The target was a glutaredoxin domain-containing protein from Armatimonadota.

Target sequence: MKILVYSTDWCSDCVRSKRLLKREGLVFQEIDIEEVPHSEDEMKVLNGGSRKIPTILIESESGRDILIEPSDPDLKSALNRHRTNG

Starting nanobody, numbered sequentially along the chain: QVQLVESGGGLVQAGGSLRLSCVVSGSVSGINTMGWYRQAPGKQRELVAAILALDFTSYVDSVKGRFTISKDNAKKTVYLQMNSLKPEDTADYFCNLVQLGGPYRDVWGQGTQVTVSS

Modelled complex:
């Protein structure tokens, strides 16, 4: 399972989602949309053209999920889908 | 240092296919992202397809199902396979590389023209 998070340092929703990922013992790559060139364009393509953070990509053998400003229950549900099947 | 050279553009009839290549020269360290952008006359440059961090792929909605981005690490090349081409795909296509970690690099190629006739 691989996890990519588009975020900023000041985003409280981003902090909450990253905290959940850390509690689950998961490694993830973070992209700061204010510091990494063109990463906001990347995020907008993923989430339908809006500046909505966090945007979280999860991929495994079971497929791919793109989560846009997810609640903790929705994030955990997605993580469970990818853990069970690889 | 790091340079990107695009090739594979040209004139093609609607419904046809082209494969663009972007060859990377120089040393790239750490995690990077690579993408294809396009710019039509009178429009802003837009992201078309990308290989993001951790090799996630992404596509703008207008090209989903028609374009495929891929890479060959041994050849240091990123490809854009463009199928079912439409006149609306006519643009200059540019390859971009952003190096993550260490010093950030943001490198562009010179572009390759794609013209789709009806």
């Amino acid at each position: 399972m691989k996890i990519l998070v588009y975020s900023t340092d000041w985003c409280s929703d981003c902090v909450r989602s990253k905290r959940l990922l850390k509690r689950e013992g998961l490694v993830f790559q973070e992209i700061d949309i204010e510091e990494v060139p063109h990463s906001e364009d990347e995020m907008k393509v993923l989430n339908g053209g809006s500046r909505k953070i966090p945007t979280i990509l999860i991929e495994s053998e079971s497929g791919r999920d793109i989560l846009i400003e997810p609640s903790d229950p929705d994030l955990k549900s997605a993580l469970n889908r990818h853990r069970t099947n690889g | 240092q790091v340079q990107l050279v695009e090739s594979g553009g040209g004139l093609v009839q609607a419904g046809g296919s082209l494969r663009l290549s972007c060859v990377v020269s120089g040393s790239v360290s750490g995690i990077n992202t690579m993408g294809w952008y396009r710019q039509a006359p009178g429009k802003q440059r837009e992201l078309v397809a990308a290989i993001l961090a951790l090799d996630f792929t992404s596509y703008v909605d207008s090209v989903k199902g028609r374009f495929t981005i891929s890479k060959d690490n041994a050849k240091k090349t990123v490809y854009l396979q463009m199928n079912s081409l439409k006149p609306e795909d006519t643009a200059d296509y540019f390859c971009n590389l952003v190096q993550l970690g260490g010093p950030y690099r943001d490198v562009w190629g010179q572009g390759t023209q794609v013209t789709v006739s009806s």

All structures and outcomes here were computed, and none was measured in an experiment.

The first variant combined binder Asp55 to Ala in CDR2 with Leu100 to His in CDR3. Asp55 had grazed target Lys2, and Leu100 had rested on target Val36. The pair came out far behind the starting design in the prediction. Both positions kept those contacts, while binder Leu52 lost target Leu46. The contacts did not explain so large a drop, and neither replacement could be singled out.

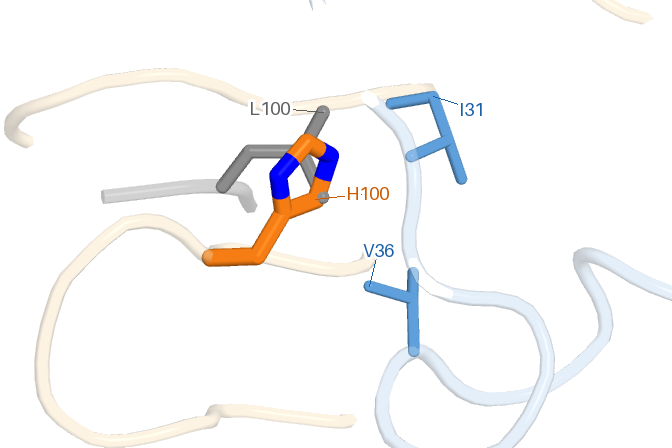
Leu100 to His near target Ile31 and Val36, with the old side chain gray, the new one orange and target residues blue. The close-ups each come from a single predicted structure, whose polar contacts are dashed; the description keeps to bonds found in a majority of the models.

Binder Phe56, in CDR2, lay across the target's strands at Lys2, Ile3, Leu4, Leu57 and Glu59. With Phe56 to Trp, the modelled interface deteriorated sharply. The nanobody could no longer be placed reliably, suggesting that the larger double ring did not fit where phenylalanine had.

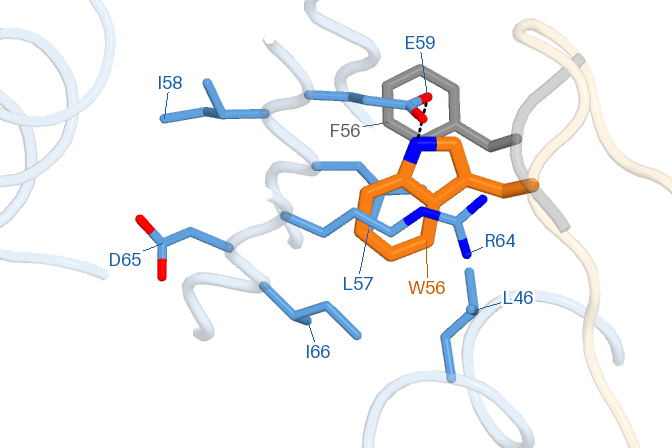
Phe56 to Trp near target Leu57, Glu59 and Arg64.

Asp106 to Gly removed a CDR3 side chain that touched target Pro37 and hydrogen-bonded to target His38. The replacement was predicted to be neutral and was not kept. Glycine only brushed His38, but binder Arg105 now met Pro37 and bonded to the backbone of target Glu35, perhaps compensating.

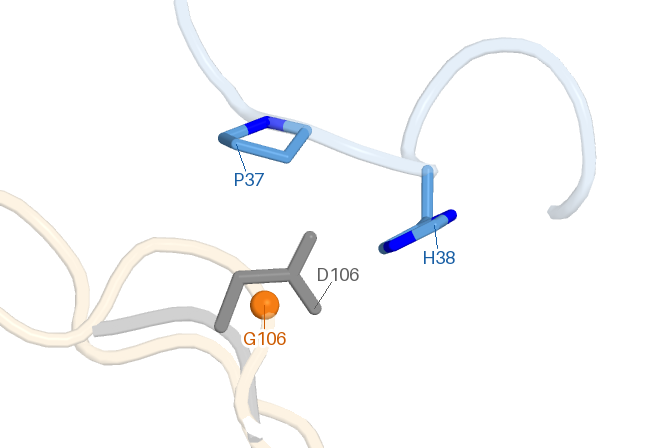
Asp106 to Gly beside target Pro37 and His38.

Tyr104 to Arg changed a CDR3 residue that leaned on target Val36. The prediction hardly moved, so tyrosine stayed. Arginine hydrogen-bonded to the backbone of target Glu35, apparently an even trade of nonpolar contact for polar.

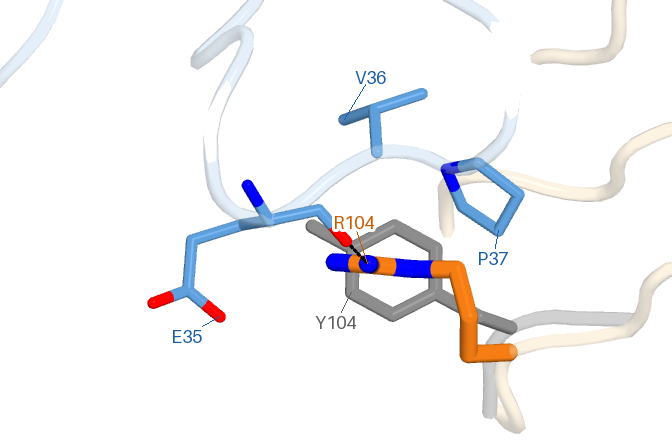
Tyr104 to Arg beside target Glu35, Val36 and Pro37.

Leu52 to Asn and Phe56 to Asn came together in CDR2. Leu52 had bridged target Leu4 and the helix residues Glu42 and Leu46, while Phe56 covered the adjoining strands. This variant fell far behind in the prediction. No dependable binding mode emerged, plausibly because small polar amides could not cover the target's leucines.

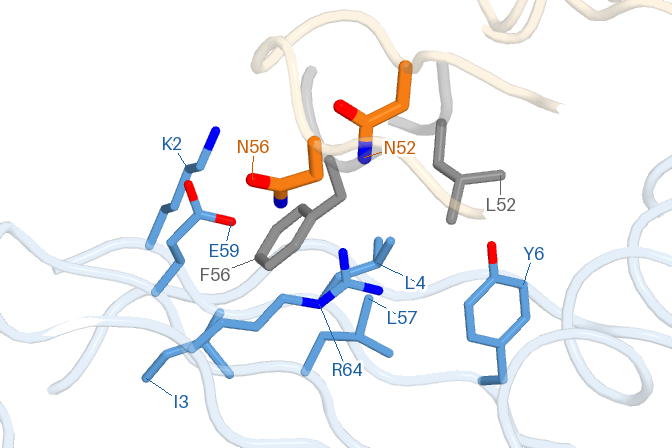
Leu52 to Asn and Phe56 to Asn, overlaid on the earlier pose, near target Leu4, Tyr6 and Leu57.

Leu52 to His then changed that bridge between target Leu4, Glu42 and Leu46 on its own. It was predicted to be strongly deleterious. Histidine formed hydrogen bonds to target Tyr6 and Glu42 but gave up both leucines, and binder Ala53 also lost Leu4. The new bonds seemed a poor substitute for a well-fitting hydrophobic side chain.

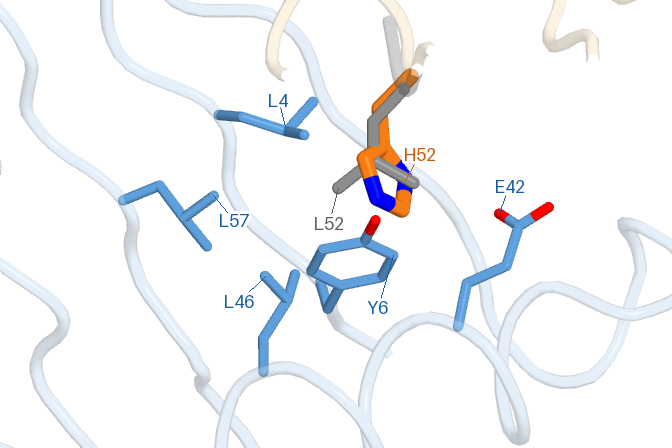
Leu52 to His among target Leu4, Tyr6, Glu42 and Leu46.

Gly101 to Arg altered a CDR3 position with no persistent target contact. The modelled interface improved, and this variant became the running best. Arginine made no lasting contact either, although binder Tyr104 gained target Pro37. Replacing flexible glycine may have steadied the loop, but the contacts left the cause unclear.

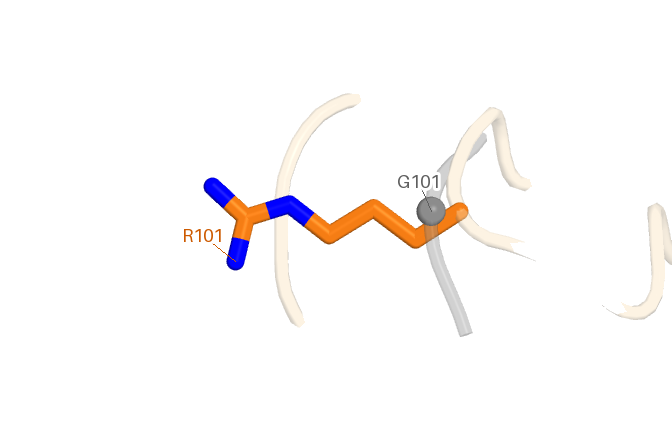
Gly101 to Arg, with no target residue near enough to draw.

Leu52 to Asp was paired with Asp106 to Trp, replacing the binder residues that met target Leu4, Glu42 and Leu46, and target Pro37 and His38, respectively. The variant came out far behind the running best in the prediction. Its placement was uncertain. A carboxylate beside Glu42 and the leucines was probably unfavorable, though the bulky tryptophan could also have contributed.

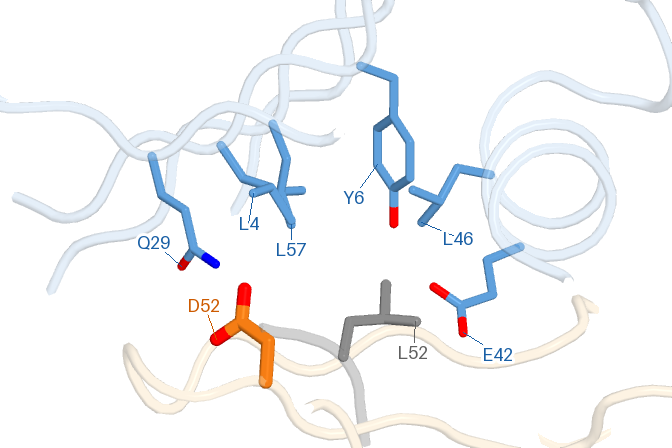
Leu52 to Asp near target Leu4, Glu42 and Leu46.

Leu54 to Tyr and Phe56 to Tyr followed. Binder Leu54 had touched target Lys2 and Gln29, with a backbone hydrogen bond to Lys2, and Phe56 had sat on the strands nearby. The modelled interface deteriorated badly. The complex had no trustworthy arrangement; extra bulk or a buried hydroxyl at either position might have been responsible.

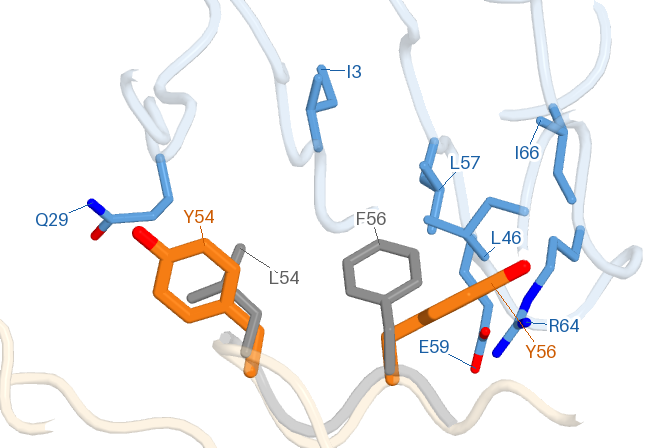
Leu54 to Tyr and Phe56 to Tyr, overlaid on the earlier pose, near target Gln29, Leu57 and Glu59.

Another variant joined Phe56 to Asp, at the contact with the target's strands, with Tyr59 to Phe, where CDR2 only skimmed target Val45. Together they were predicted to be highly deleterious. The model could not settle on a placement. A negative charge near target Leu4, Leu57 and Glu59 was the likelier cause, although it was not tested alone.

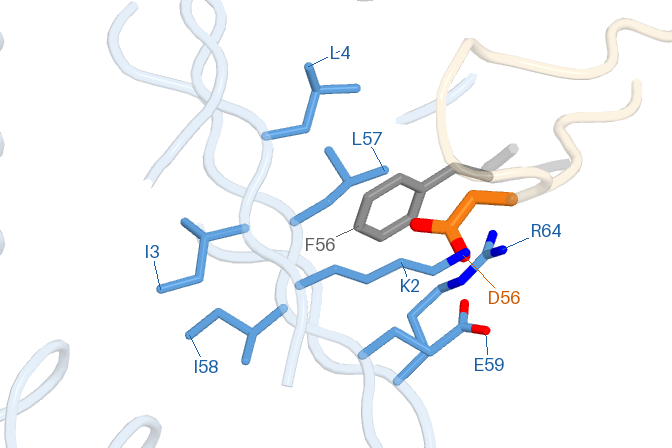
Phe56 to Asp, overlaid on the earlier pose, near target Leu4, Leu57 and Glu59.

Binder Asn96, at the base of CDR3, made only glancing contact with target His38. Asn96 to Leu came out ahead in the prediction and joined Arg101 in the running best. Leucine settled against His38, framework Tyr37 hydrogen-bonded to target Asp41, and framework Leu47 also reached Asp41. Although binder Leu52 lost target Leu4 and binder Val98 lost target Pro37, the nonpolar side chain probably seated the nanobody better against the loop and helix.

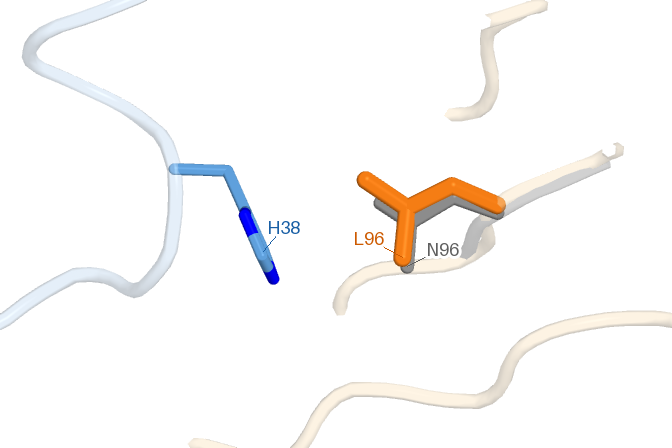
Asn96 to Leu beside target His38.

Ala53 to Gln lengthened a CDR2 side chain that touched target Leu4. The predicted effect was neutral, and the running best stood. Glutamine also reached target Gln29 and Ile31, and binder Thr33 bonded to target Glu42. Losses elsewhere, including binder Leu52's contact with target Leu46, may have cancelled these gains.

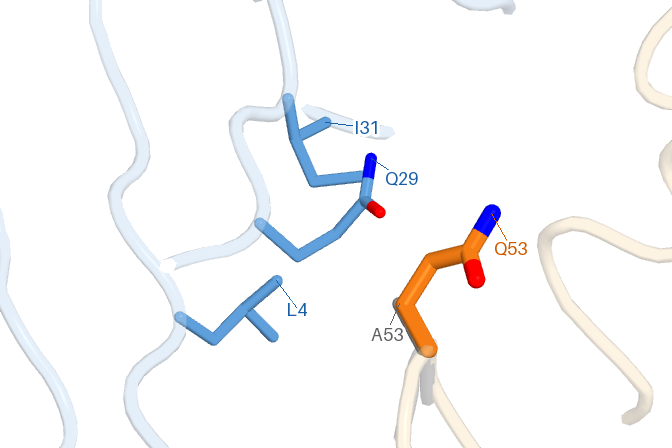
Ala53 to Gln near target Leu4, Gln29 and Ile31.

Leu52 to His was next combined with Tyr104 to Met. In the running best, Leu52 touched target Glu42 and Leu46, and Tyr104 lay along target Glu35, Val36 and Pro37. The prediction put this variant far behind. Histidine again bonded to target Tyr6 and Glu42, this time retaining Leu46, while methionine made no stable contact. Histidine's earlier result suggested a poor fit at position 52, but methionine's share remained unknown.

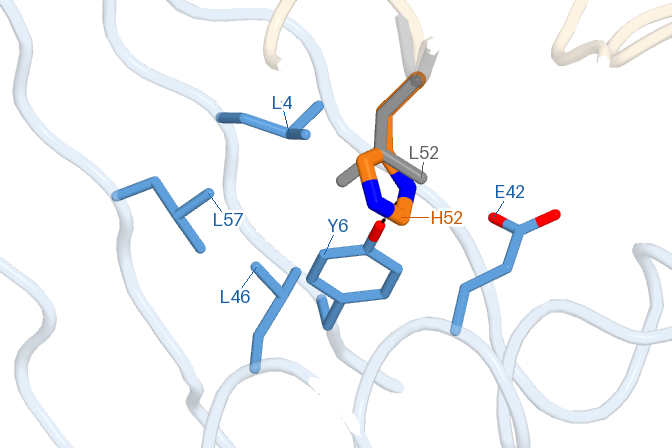
Leu52 to His near target Tyr6, Glu42 and Leu46.

Asp55 to Trp put a large ring where the binder had only grazed target Lys2. The modelled interface was about as good as before, so aspartate remained. Tryptophan covered target Lys2, Ile3, Leu4, Leu57 and Glu59 and hydrogen-bonded to target Gln29, but binder Leu54 lost its contacts, including the backbone bond. CDR2 appeared to have rearranged, exchanging one grip for another.

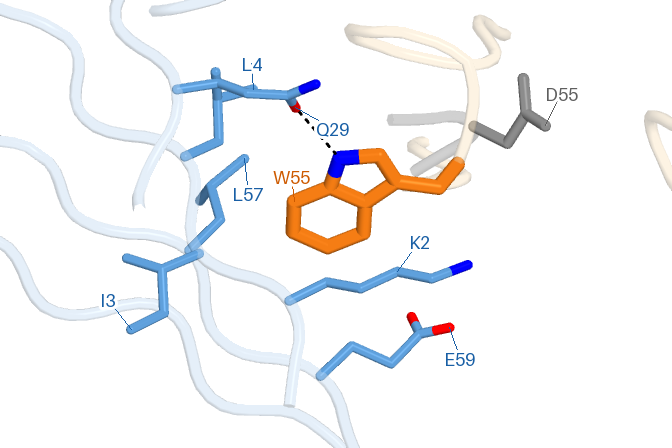
Asp55 to Trp near target Lys2, Leu4, Gln29 and Leu57.

Binder Leu100 by now rested on target Ile31. Leu100 to Lys came out level in the prediction and was not adopted. Lysine held no lasting contact, while binder Thr33 gained a bond to target Glu42. The leucine's contact therefore seemed dispensable in this design.

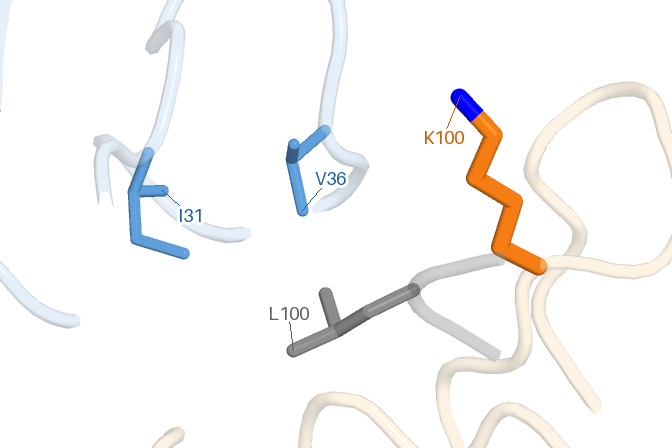
Leu100 to Lys near target Ile31 and Val36.

Tyr104 to Phe removed the hydroxyl from the binder ring lying along target Glu35, Val36 and Pro37. This was predicted to be neutral, leaving the running best unchanged. Phenylalanine kept the same partners, implying that the hydroxyl added little.

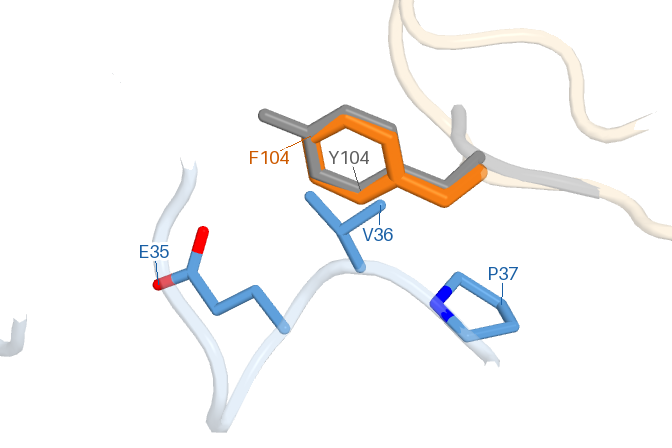
Tyr104 to Phe beside target Glu35, Val36 and Pro37.

Ala53 to Pro and Ser58 to Ala changed CDR2 residues that touched target Leu4 and Leu46, respectively. The pair was predicted to be beneficial and became the running best. Proline met target Ile31, alanine kept Leu46, and binder Leu52 regained Leu4 while losing Leu46. The binder's own Ile31 also reached target Gln29. Proline may have stiffened the loop, and alanine may have suited its nonpolar neighbor, but their effects were not separated.

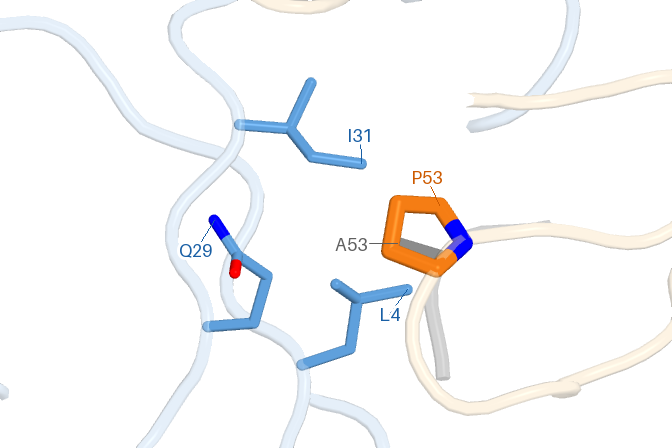
Ala53 to Pro near target Leu4, Gln29 and Ile31.

The best design overall carried Ala53 to Pro, Ser58 to Ala, Asn96 to Leu and Gly101 to Arg. It came out far ahead of the start, with a confidently predicted interface.

Final sequence: QVQLVESGGGLVQAGGSLRLSCVVSGSVSGINTMGWYRQAPGKQRELVAAILPLDFTAYVDSVKGRFTISKDNAKKTVYLQMNSLKPEDTADYFCLLVQLRGPYRDVWGQGTQVTVSS

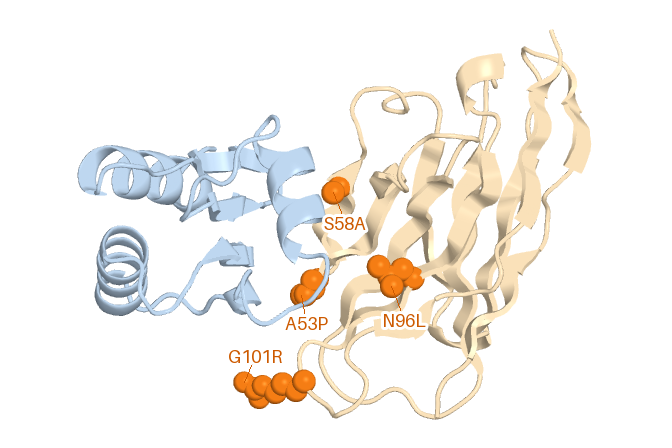
The whole final complex, with the target pale blue, the binder pale orange and the changed side chains as orange spheres.

The predictions favored a closely fitting hydrophobic CDR2 against this target's strands and adjoining helix: binder Leu52 against target Leu4 and Glu42, and binder Phe56 against target Leu4 and Leu57. Backbone hydrogen bonds from binder Leu54 and Thr57 to target Lys2 and Arg64 flanked this core, with Pro53 and Ala58 favored as a pair. At target His38, the predictions preferred nonpolar Leu96, accompanied by framework Tyr37 and Leu47 against target Asp41. They also preferred arginine to glycine at binder position 101, for unclear reasons.

Binder positions 55, 100, 104 and 106 each tolerated a very different side chain without predicted gain, though Ala55 with His100 fared badly. The predictions argued most clearly against histidine at 52 and tryptophan at 56, and every combination placing a polar or charged residue at either position also fell far behind.